Biochemist: The target is the Roadblock/LC7 domain containing protein from Trichomonas vaginalis: MSDIDAVLKNFGAQPGVIGSMVLKLNGQTVKSTFSDQETLKYAGLITEFVRKAKSSLENTLVSSPLNVIRIRSHKNEIIITPDNDYLLVVVQDASASP

The starting antibody Fv, numbered sequentially along each chain, is: VH: EVQLQQSGPELVRPGASMKISCKASGYTFTGYRMNWVKQSHGKNLEWIGLIHGDGYGISYNQKFKGKATLTVDKSSSTAYMELLSLTSEDSAVYYCAREDTSITGPDRIDYWGQGTTLTVSS VL: QAVVTQESALTTSPGETVTLTCRSSTGAVADRYWANWVQEKPDHLFTGLIGGDTIRIPGVPARFSGSLIGDKAALTITGAQTEDEAIYFCALVYKKLAVFGGGTKLTVL

Structure prediction before any mutation:
Amino acid sequence: MSDIDAVLKNFGAQPGVIGSMVLKLNGQTVKSTFSDQETLKYAGLITEFVRKAKSSLENTLVSSPLNVIRIRSHKNEIIITPDNDYLLVVVQDASASP
Amino acid sequence: EVQLQQSGPELVRPGASMKISCKASGYTFTGYRMNWVKQSHGKNLEWIGLIHGDGYGISYNQKFKGKATLTVDKSSSTAYMELLSLTSEDSAVYYCAREDTSITGPDRIDYWGQGTTLTVSS
Amino acid sequence: QAVVTQESALTTSPGETVTLTCRSSTGAVADRYWANWVQEKPDHLFTGLIGGDTIRIPGVPARFSGSLIGDKAALTITGAQTEDEAIYFCALVYKKLAVFGGGTKLTVL
């Protein structure tokens, strides 16, 4: 779809964005700027991580919708945004985050 | 395996423009970046810029903005660099070089083209 | 902007361990850059060796290793061989910008 292409184009234009992908909640890849090997490796891991995060929040007394997950490592940050049946995953340089 | 095949050597006049191609094979073009590098005097390397194979990510060395224009043709897995308003200072060997990016972060410049020699003569 | 500095030349002998370094004028490599190492052999033959500071490119001999030492990136050749005589370039990558060093000519006698 052109809408998904437009989302990836918008992120690709931003400084510090290394790459992005759109996944379905079942682990299927819709589109990715990464190699097939990297995409396949992480699509399943990211979707399983999101599933666990939602389950953990559901089991607390202070619950709210999961809007975003940020995973910061030494030089990189992975930002995961659930949107209905899809996950938007953006990988960026860690120093680009406020 | 992965191969980057560049267009052949060029002899051009000052003031002309010219386009160098870099045809990629052996991998999924749209999942990688392509860098362009200038080698002057047989040693010094200058980074010109990069373009993502999907056409959506582009970055230039400030020194080469207005001199170089990077494009891709996804259907032929080919990256292009156009050099404008050529002078003798543009005489050099130009390389394309693939960059593999990782979801966990590290960028890796792995495969290089054979180089394209450009000579600008008066 | 950033100036990337490498030794201009180094000499070693077959079987010796040699370390090449790469420094940025704008800060420690570990804090913001991904270091890349590239080998140039005669007739403009460029081969990627190390990317992401430490990751060996597939097919590169195990004697090549990348590391961070203090504020620098380092390429170490453990047990240098005569065919390792070449020019070695460091490239530091930050926010889709790259800067190459001046290259180190390694002589193996």

Structural biologist: All the structures and binding effects we discuss are computed predictions, not measurements.

Biochemist: The first variant combines heavy Y56F and light W34R. Tyr56 rests against target Lys9, and Trp34 against target Lys75. What happens?

Structural biologist: The modelled interaction gets much weaker, with no reliable pose. Arginine beside Lys75 could be repulsive, but the lost tyrosine hydroxyl may matter too. The starting design remains our template.

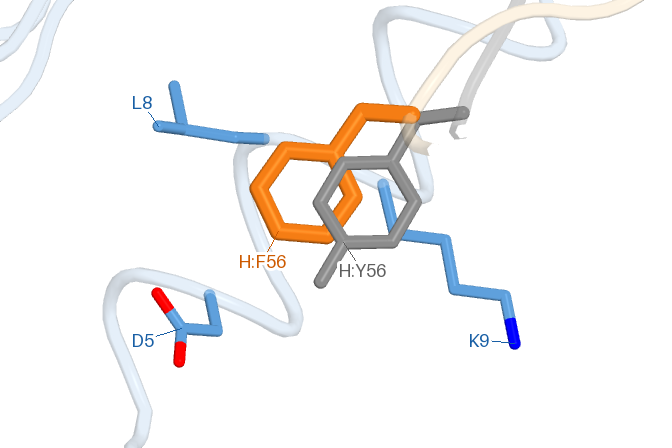
Heavy Y56F near target Asp5, Leu8 and Lys9, with the old side chain gray, the new one orange and target residues blue. Throughout, dashed lines are the polar contacts of just the one model drawn; some don't hold up in repeat predictions, and the text doesn't count them.

Biochemist: What about heavy T101F, S102T and D107Q, all in CDR-H3? Thr101 packs against target Ile18, Ser102 hydrogen-bonds to target Glu38, and Asp107 grazes Ile18.

Structural biologist: This comes out ahead in the prediction and becomes the template. Phe101 covers target Ile18, Thr33 and Phe34, Thr102 trades the hydrogen bond for packing on Glu38, and Gln107 settles against Ile18. Elsewhere, light Tyr94 gains packing on target Asp93, while heavy Thr28 loses its hydrogen bond to target Asp36. Better burial of the nonpolar patch around Ile18 plausibly helps, though the edits share the credit.

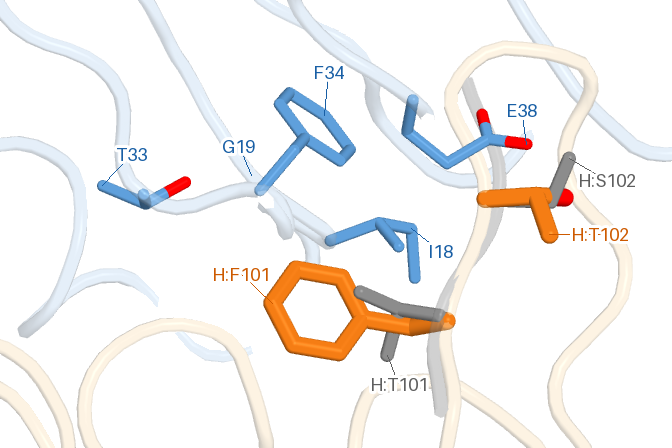
Heavy T101F and S102T with target Ile18, Thr33, Phe34 and Glu38.

Biochemist: Next are heavy F101V and I103Y with light W34Y. Phe101 covers that patch, Ile103 nestles among target Met21, Phe34, Glu38 and Tyr42, and Trp34 meets target Lys75.

Structural biologist: The calculation strongly disfavors them and finds no convincing placement. Valine may cover too little, and tyrosine may be too bulky or polar for the pocket around position 103.

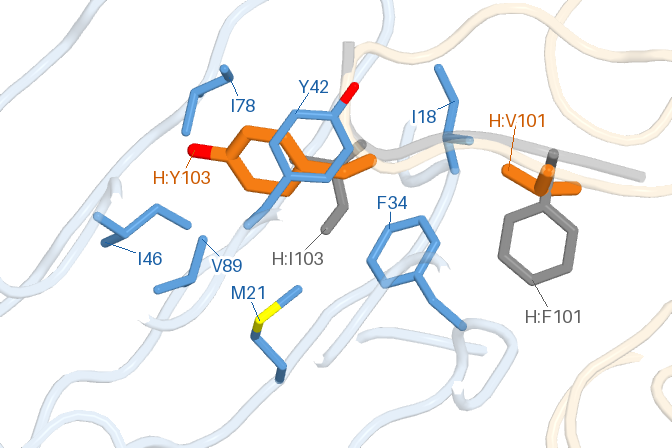
Heavy I103Y and F101V with target Ile18, Met21, Phe34 and Tyr42.

Biochemist: And heavy Y56E with light R32I? Tyr56 now lies against target Asp5 and Lys9, while Arg32 only brushes target Lys75.

Structural biologist: That underperforms by a wide margin in silico, and the pose is uncertain. Glutamate might seem suited to Lys9, but it gives up the ring and brings negative charge near Asp5, which could explain the loss.

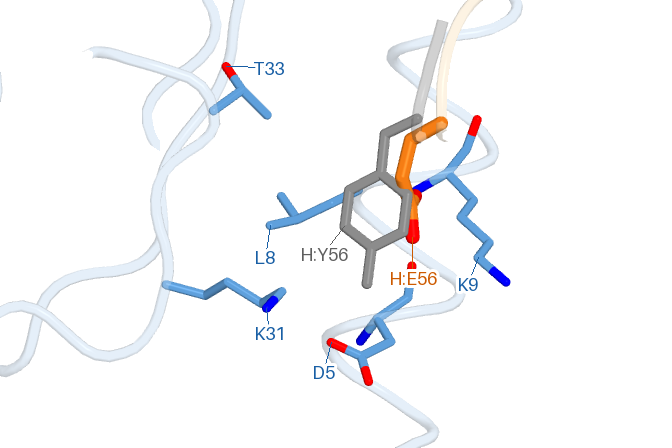
Heavy Y56E, laid onto the template's pose, near target Asp5, Leu8 and Lys9.

Biochemist: How about heavy T104E and light L97R? Thr104 leans on target Tyr42, and Leu97 has no lasting target contact.

Structural biologist: The pair is predicted to strengthen binding, so both carry forward. Glu104 keeps the packing, adds a hydrogen bond to Tyr42, and bonds through its backbone to target Asn76. Arg97 makes no steady contact. Nearby, light Lys96 gains packing on target Val17, and light Lys95 loses packing on target Asp93. A longer side chain that accepts hydrogen bonds seems to suit Tyr42, although it isn't tested alone.

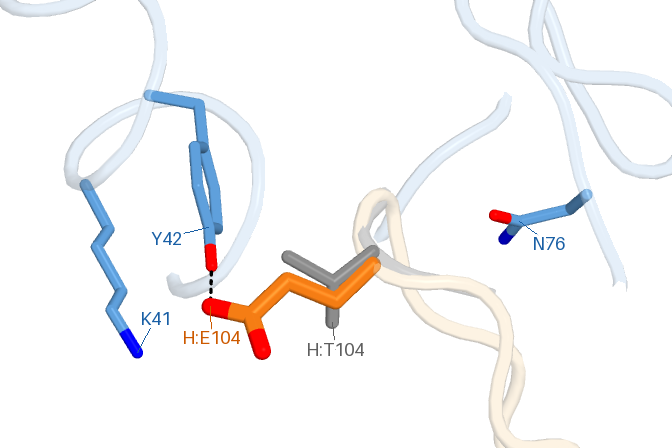
Heavy T104E with target Lys41, Tyr42 and Asn76.

Biochemist: Now take heavy F101I and T102S. Phe101 spans target Ile18, Thr33 and Phe34, and Thr102 sits against target Glu38.

Structural biologist: This one comes out behind in the prediction. Ile101 holds Ile18 and Phe34 but misses Thr33, while Ser102 regains the hydrogen bond to Glu38. Heavy Glu104 picks up a salt bridge to target Lys41 but loses its backbone bond to target Asn76, and heavy Gln107 leaves Ile18. The new polar contacts apparently don't make up for what is lost.

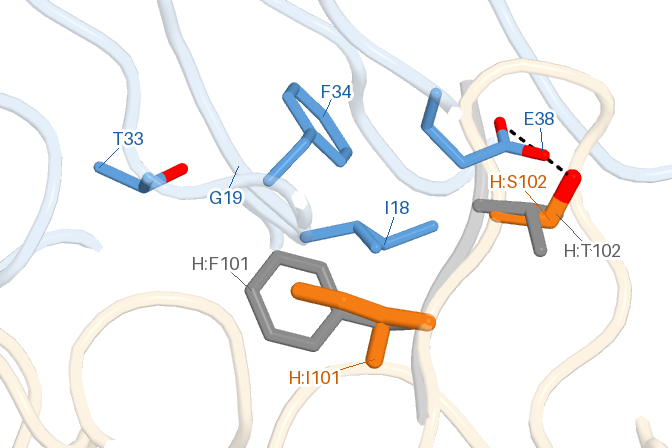
Heavy F101I and T102S with target Ile18, Thr33, Phe34 and Glu38.

Biochemist: What of heavy E104F with light R32F and Y94G? Glu104 engages target Tyr42 and Asn76, Arg32 skims target Lys75, and Tyr94 packs against target Asp93.

Structural biologist: The modelled interaction gets far weaker, leaving no trustworthy pose. Phenylalanine's side chain cannot hydrogen-bond to Tyr42, and glycine has none to lay against Asp93. Either could contribute.

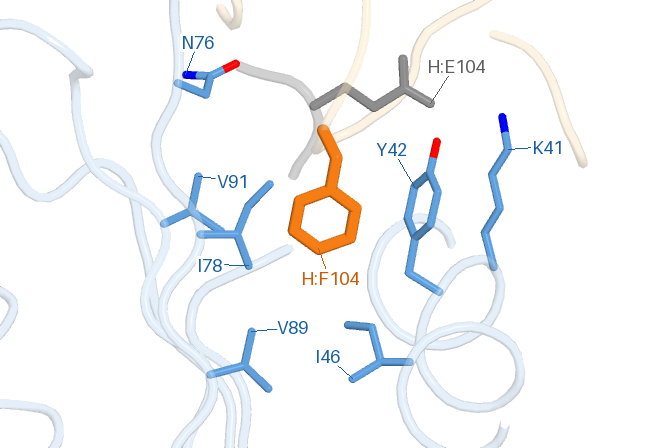
Heavy E104F with target Lys41, Tyr42, Ile46 and Asn76.

Biochemist: Consider heavy R33Y and T102Y with light Y94H. Arg33 hydrogen-bonds to the backbone of target Ile18, Thr102 touches target Glu38, and Tyr94 touches target Asp93.

Structural biologist: These are heavily disfavored by the calculation, which cannot place the antibody confidently. Tyrosine may fail to reproduce arginine's bond at 33 or may crowd position 102, but we can't separate the causes.

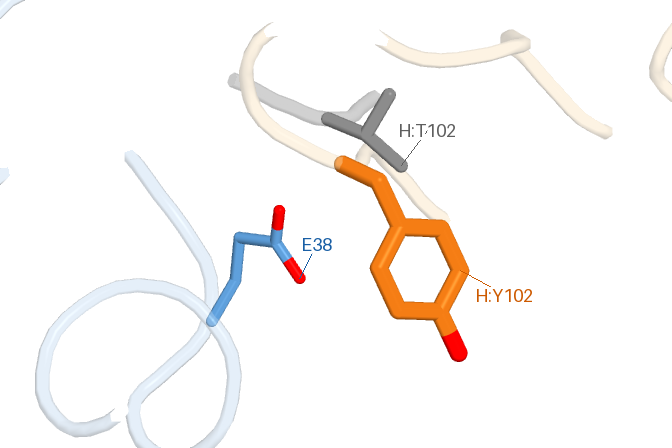
Heavy T102Y beside target Glu38.

Biochemist: Suppose we pair heavy Y56F with heavy I103L. Tyr56 packs along target Asp5, Leu8 and Lys9, and Ile103 against target Met21, Phe34, Glu38 and Tyr42.

Structural biologist: They are predicted to weaken binding. Phe56 keeps Asp5 and Lys9 but loses Leu8. Leu103 retains Phe34 and Tyr42 and reaches target Ile78 and Val91, but stops packing on Met21 and Glu38. Isoleucine's branching may fit this pocket better, though the missing hydroxyl at 56 could equally be responsible.

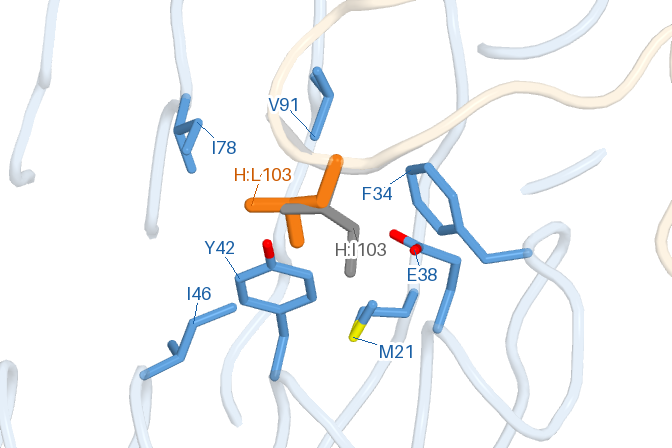
Heavy I103L among target Met21, Phe34, Tyr42, Ile78 and Val91.

Biochemist: Then there is heavy P106L with light A35V and I55N. None of the old residues touches the target consistently.

Structural biologist: The variant outperforms the template in silico and replaces it. Leu106 just grazes target Asn76, Val35 and Asn55 make no steady contact, and heavy Tyr56 gains packing on target Thr33. The edited residues' contacts don't explain the gain; a change in loop shape is one possibility.

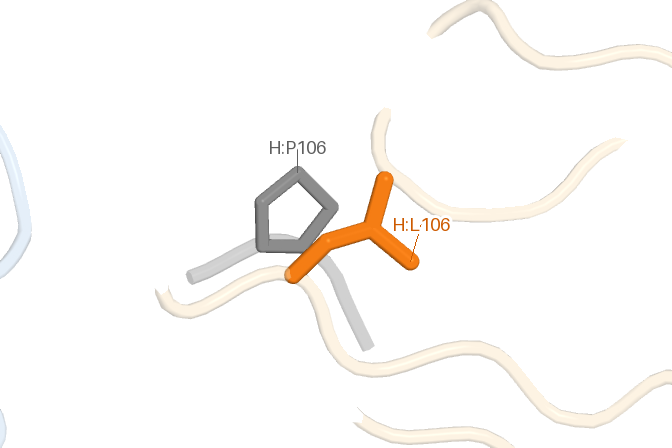
Heavy P106L, with no target residue close enough to be drawn.

Biochemist: What do heavy Y56S and light K95L do? Tyr56 now hydrogen-bonds to target Asp5 and packs on it and on Leu8, Lys9, Lys31 and Thr33. Lys95 lies over target Pro15 and Gly16, its backbone bonded to target Asp93.

Structural biologist: They come out far behind in the prediction, without a dependable pose. Serine keeps a hydroxyl but probably lacks the reach and surface of tyrosine. Losing lysine's charge near Asp93 may also cost something.

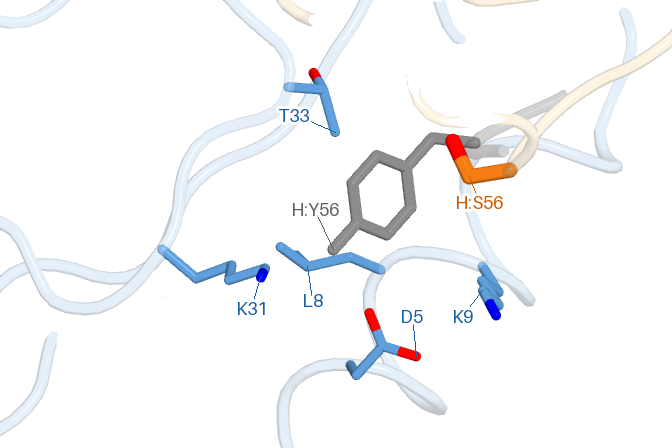
Heavy Y56S, laid onto the template's pose, with target Asp5, Leu8, Lys9, Lys31 and Thr33.

Biochemist: And heavy Y56F with two reversions, heavy T102S and L106P? Tyr56 has those same contacts, Thr102 packs against target Glu38, and Leu106 brushes target Asn76.

Structural biologist: The modelled interaction gets much weaker. Phe56 stays on target Asp5, Leu8 and Lys9, but loses the hydrogen bond along with Lys31 and Thr33. Ser102 makes only glancing contacts, and Pro106 none that last. Heavy Phe101 also slips off Thr33, and heavy Ile103 off target Val91. Both the hydroxyl and the seating of CDR-H3 may be involved.

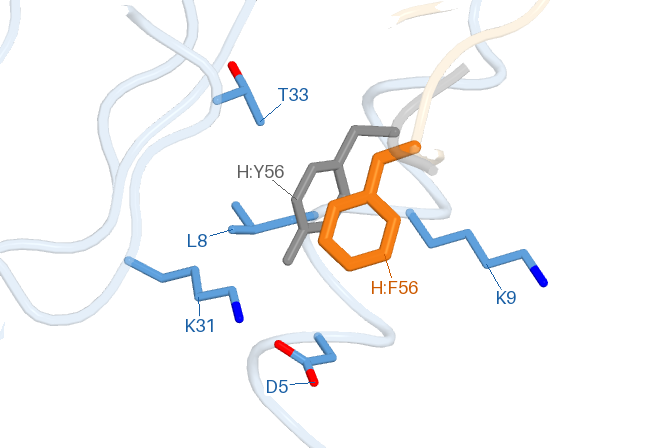
Heavy Y56F with target Asp5, Leu8, Lys9, Lys31 and Thr33.

Biochemist: How do heavy D54E and G105Q fare with light K95W? Asp54 lightly touches target Lys31, Gly105 skims target Ile18, Asn76 and Val91, and Lys95 meets target Pro15, Gly16 and Asp93.

Structural biologist: They underperform severely in silico, and no clear pose emerges. All the replacements are larger, so crowding is plausible, especially where glycine lets the loop approach the target closely.

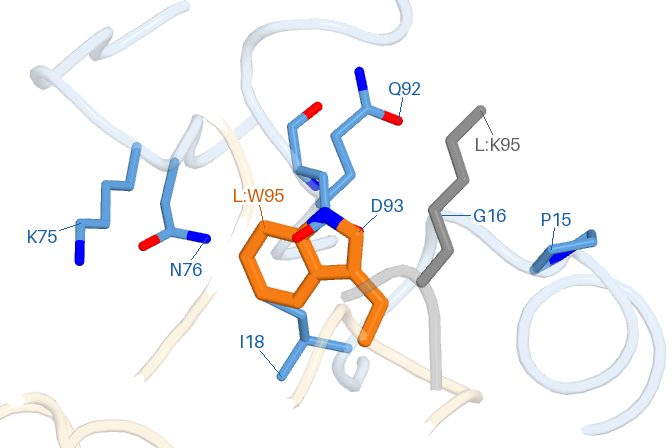
Light K95W, laid onto the template's pose, near target Pro15, Gly16 and Asp93.

Biochemist: What about heavy F101S and light Y33F? Phe101 covers target Ile18, Thr33 and Phe34, while the backbone of Tyr33 hydrogen-bonds to target Lys75.

Structural biologist: This is predicted to weaken binding greatly. Light Phe33 preserves the backbone bond, but Ser101 only brushes Ile18, Phe34 and target Glu38. Heavy Tyr56 loses its bond to target Asp5 and its packing on Leu8 and Lys31, although heavy Thr28 regains target Asp36. Uncovering the nonpolar patch seems the likelier cause.

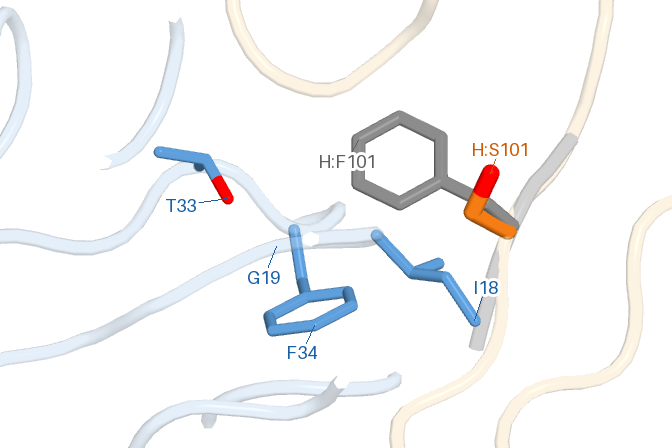
Heavy F101S with target Ile18, Gly19, Thr33 and Phe34.

Biochemist: Take heavy G31R with light Y33W and Y94W. Gly31 forms a backbone-to-backbone hydrogen bond with target Ser35, Tyr33 bonds to target Lys75, and Tyr94 rests on target Asp93.

Structural biologist: The calculation strongly disfavors the combination. The tryptophans keep those contacts, and Arg31 gains a salt bridge to target Asp36, packing on Phe34 and Ser35, and bonds to the backbone of Ser32 and Phe34. However, the backbone pairing with Ser35 disappears, and heavy Tyr56 again loses its Asp5 bond and its packing on Leu8 and Lys31. The added bulk may shift the antibody.

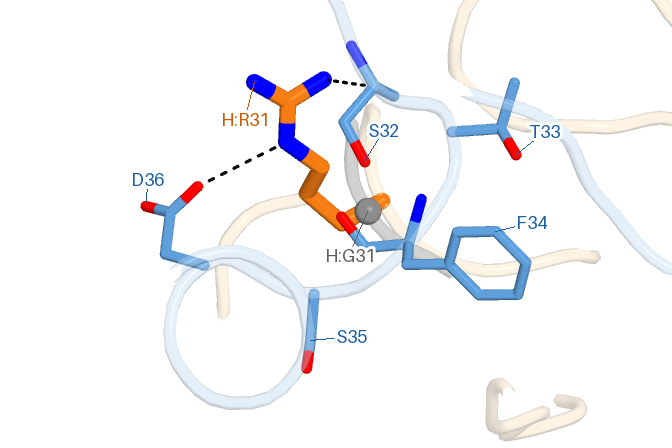
Heavy G31R with target Ser32, Phe34, Ser35 and Asp36.

Biochemist: Which design is best overall?

Structural biologist: The template carrying heavy T101F, S102T, T104E, P106L and D107Q with light A35V, I55N and L97R. It comes out far ahead of the start in the prediction, with a confidently modelled interface.

Its sequence is: VH: EVQLQQSGPELVRPGASMKISCKASGYTFTGYRMNWVKQSHGKNLEWIGLIHGDGYGISYNQKFKGKATLTVDKSSSTAYMELLSLTSEDSAVYYCAREDFTIEGLQRIDYWGQGTTLTVSS VL: QAVVTQESALTTSPGETVTLTCRSSTGAVADRYWVNWVQEKPDHLFTGLIGGDTNRIPGVPARFSGSLIGDKAALTITGAQTEDEAIYFCALVYKKRAVFGGGTKLTVL

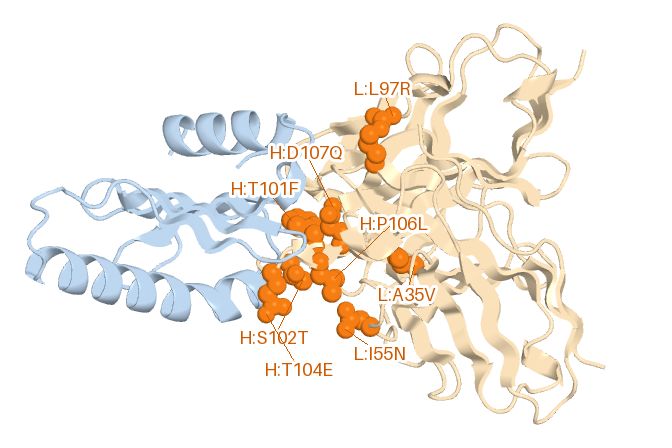
The whole final complex, with the target pale blue, the binder pale orange and side chains that differ from the start as orange spheres.

Biochemist: So what does this target want from a binder?

Structural biologist: The predictions favor a CDR-H3 that covers its nonpolar surface: an aromatic ring at heavy 101 over target Ile18, Thr33 and Phe34, and isoleucine at 103 among target Met21, Phe34, Tyr42 and Val91. Around these they favor compact threonine at 102, glutamate at 104 to bond with Tyr42, glycine at 105 and neutral glutamine at 107. Heavy Tyr56 supplies both a ring for packing and a hydroxyl for target Asp5, while heavy Gly31, Arg33 and His52 bond to the target's backbone.

On the light chain, the favored design holds target Lys75 with the Tyr33 backbone, the Trp34 ring and an Asp53 salt bridge. Tyr94 packs on target Asp93, and the long side chains of Lys95 and Lys96 lie along the target loop around Pro15.

The predictions argue against shrinking heavy 101, replacing heavy Tyr56, or adding bulk at heavy 31, 102, 103 and 105, and a new salt bridge is no guarantee of a computed gain. Since every variant combines edits, each preference at a single position remains an inference.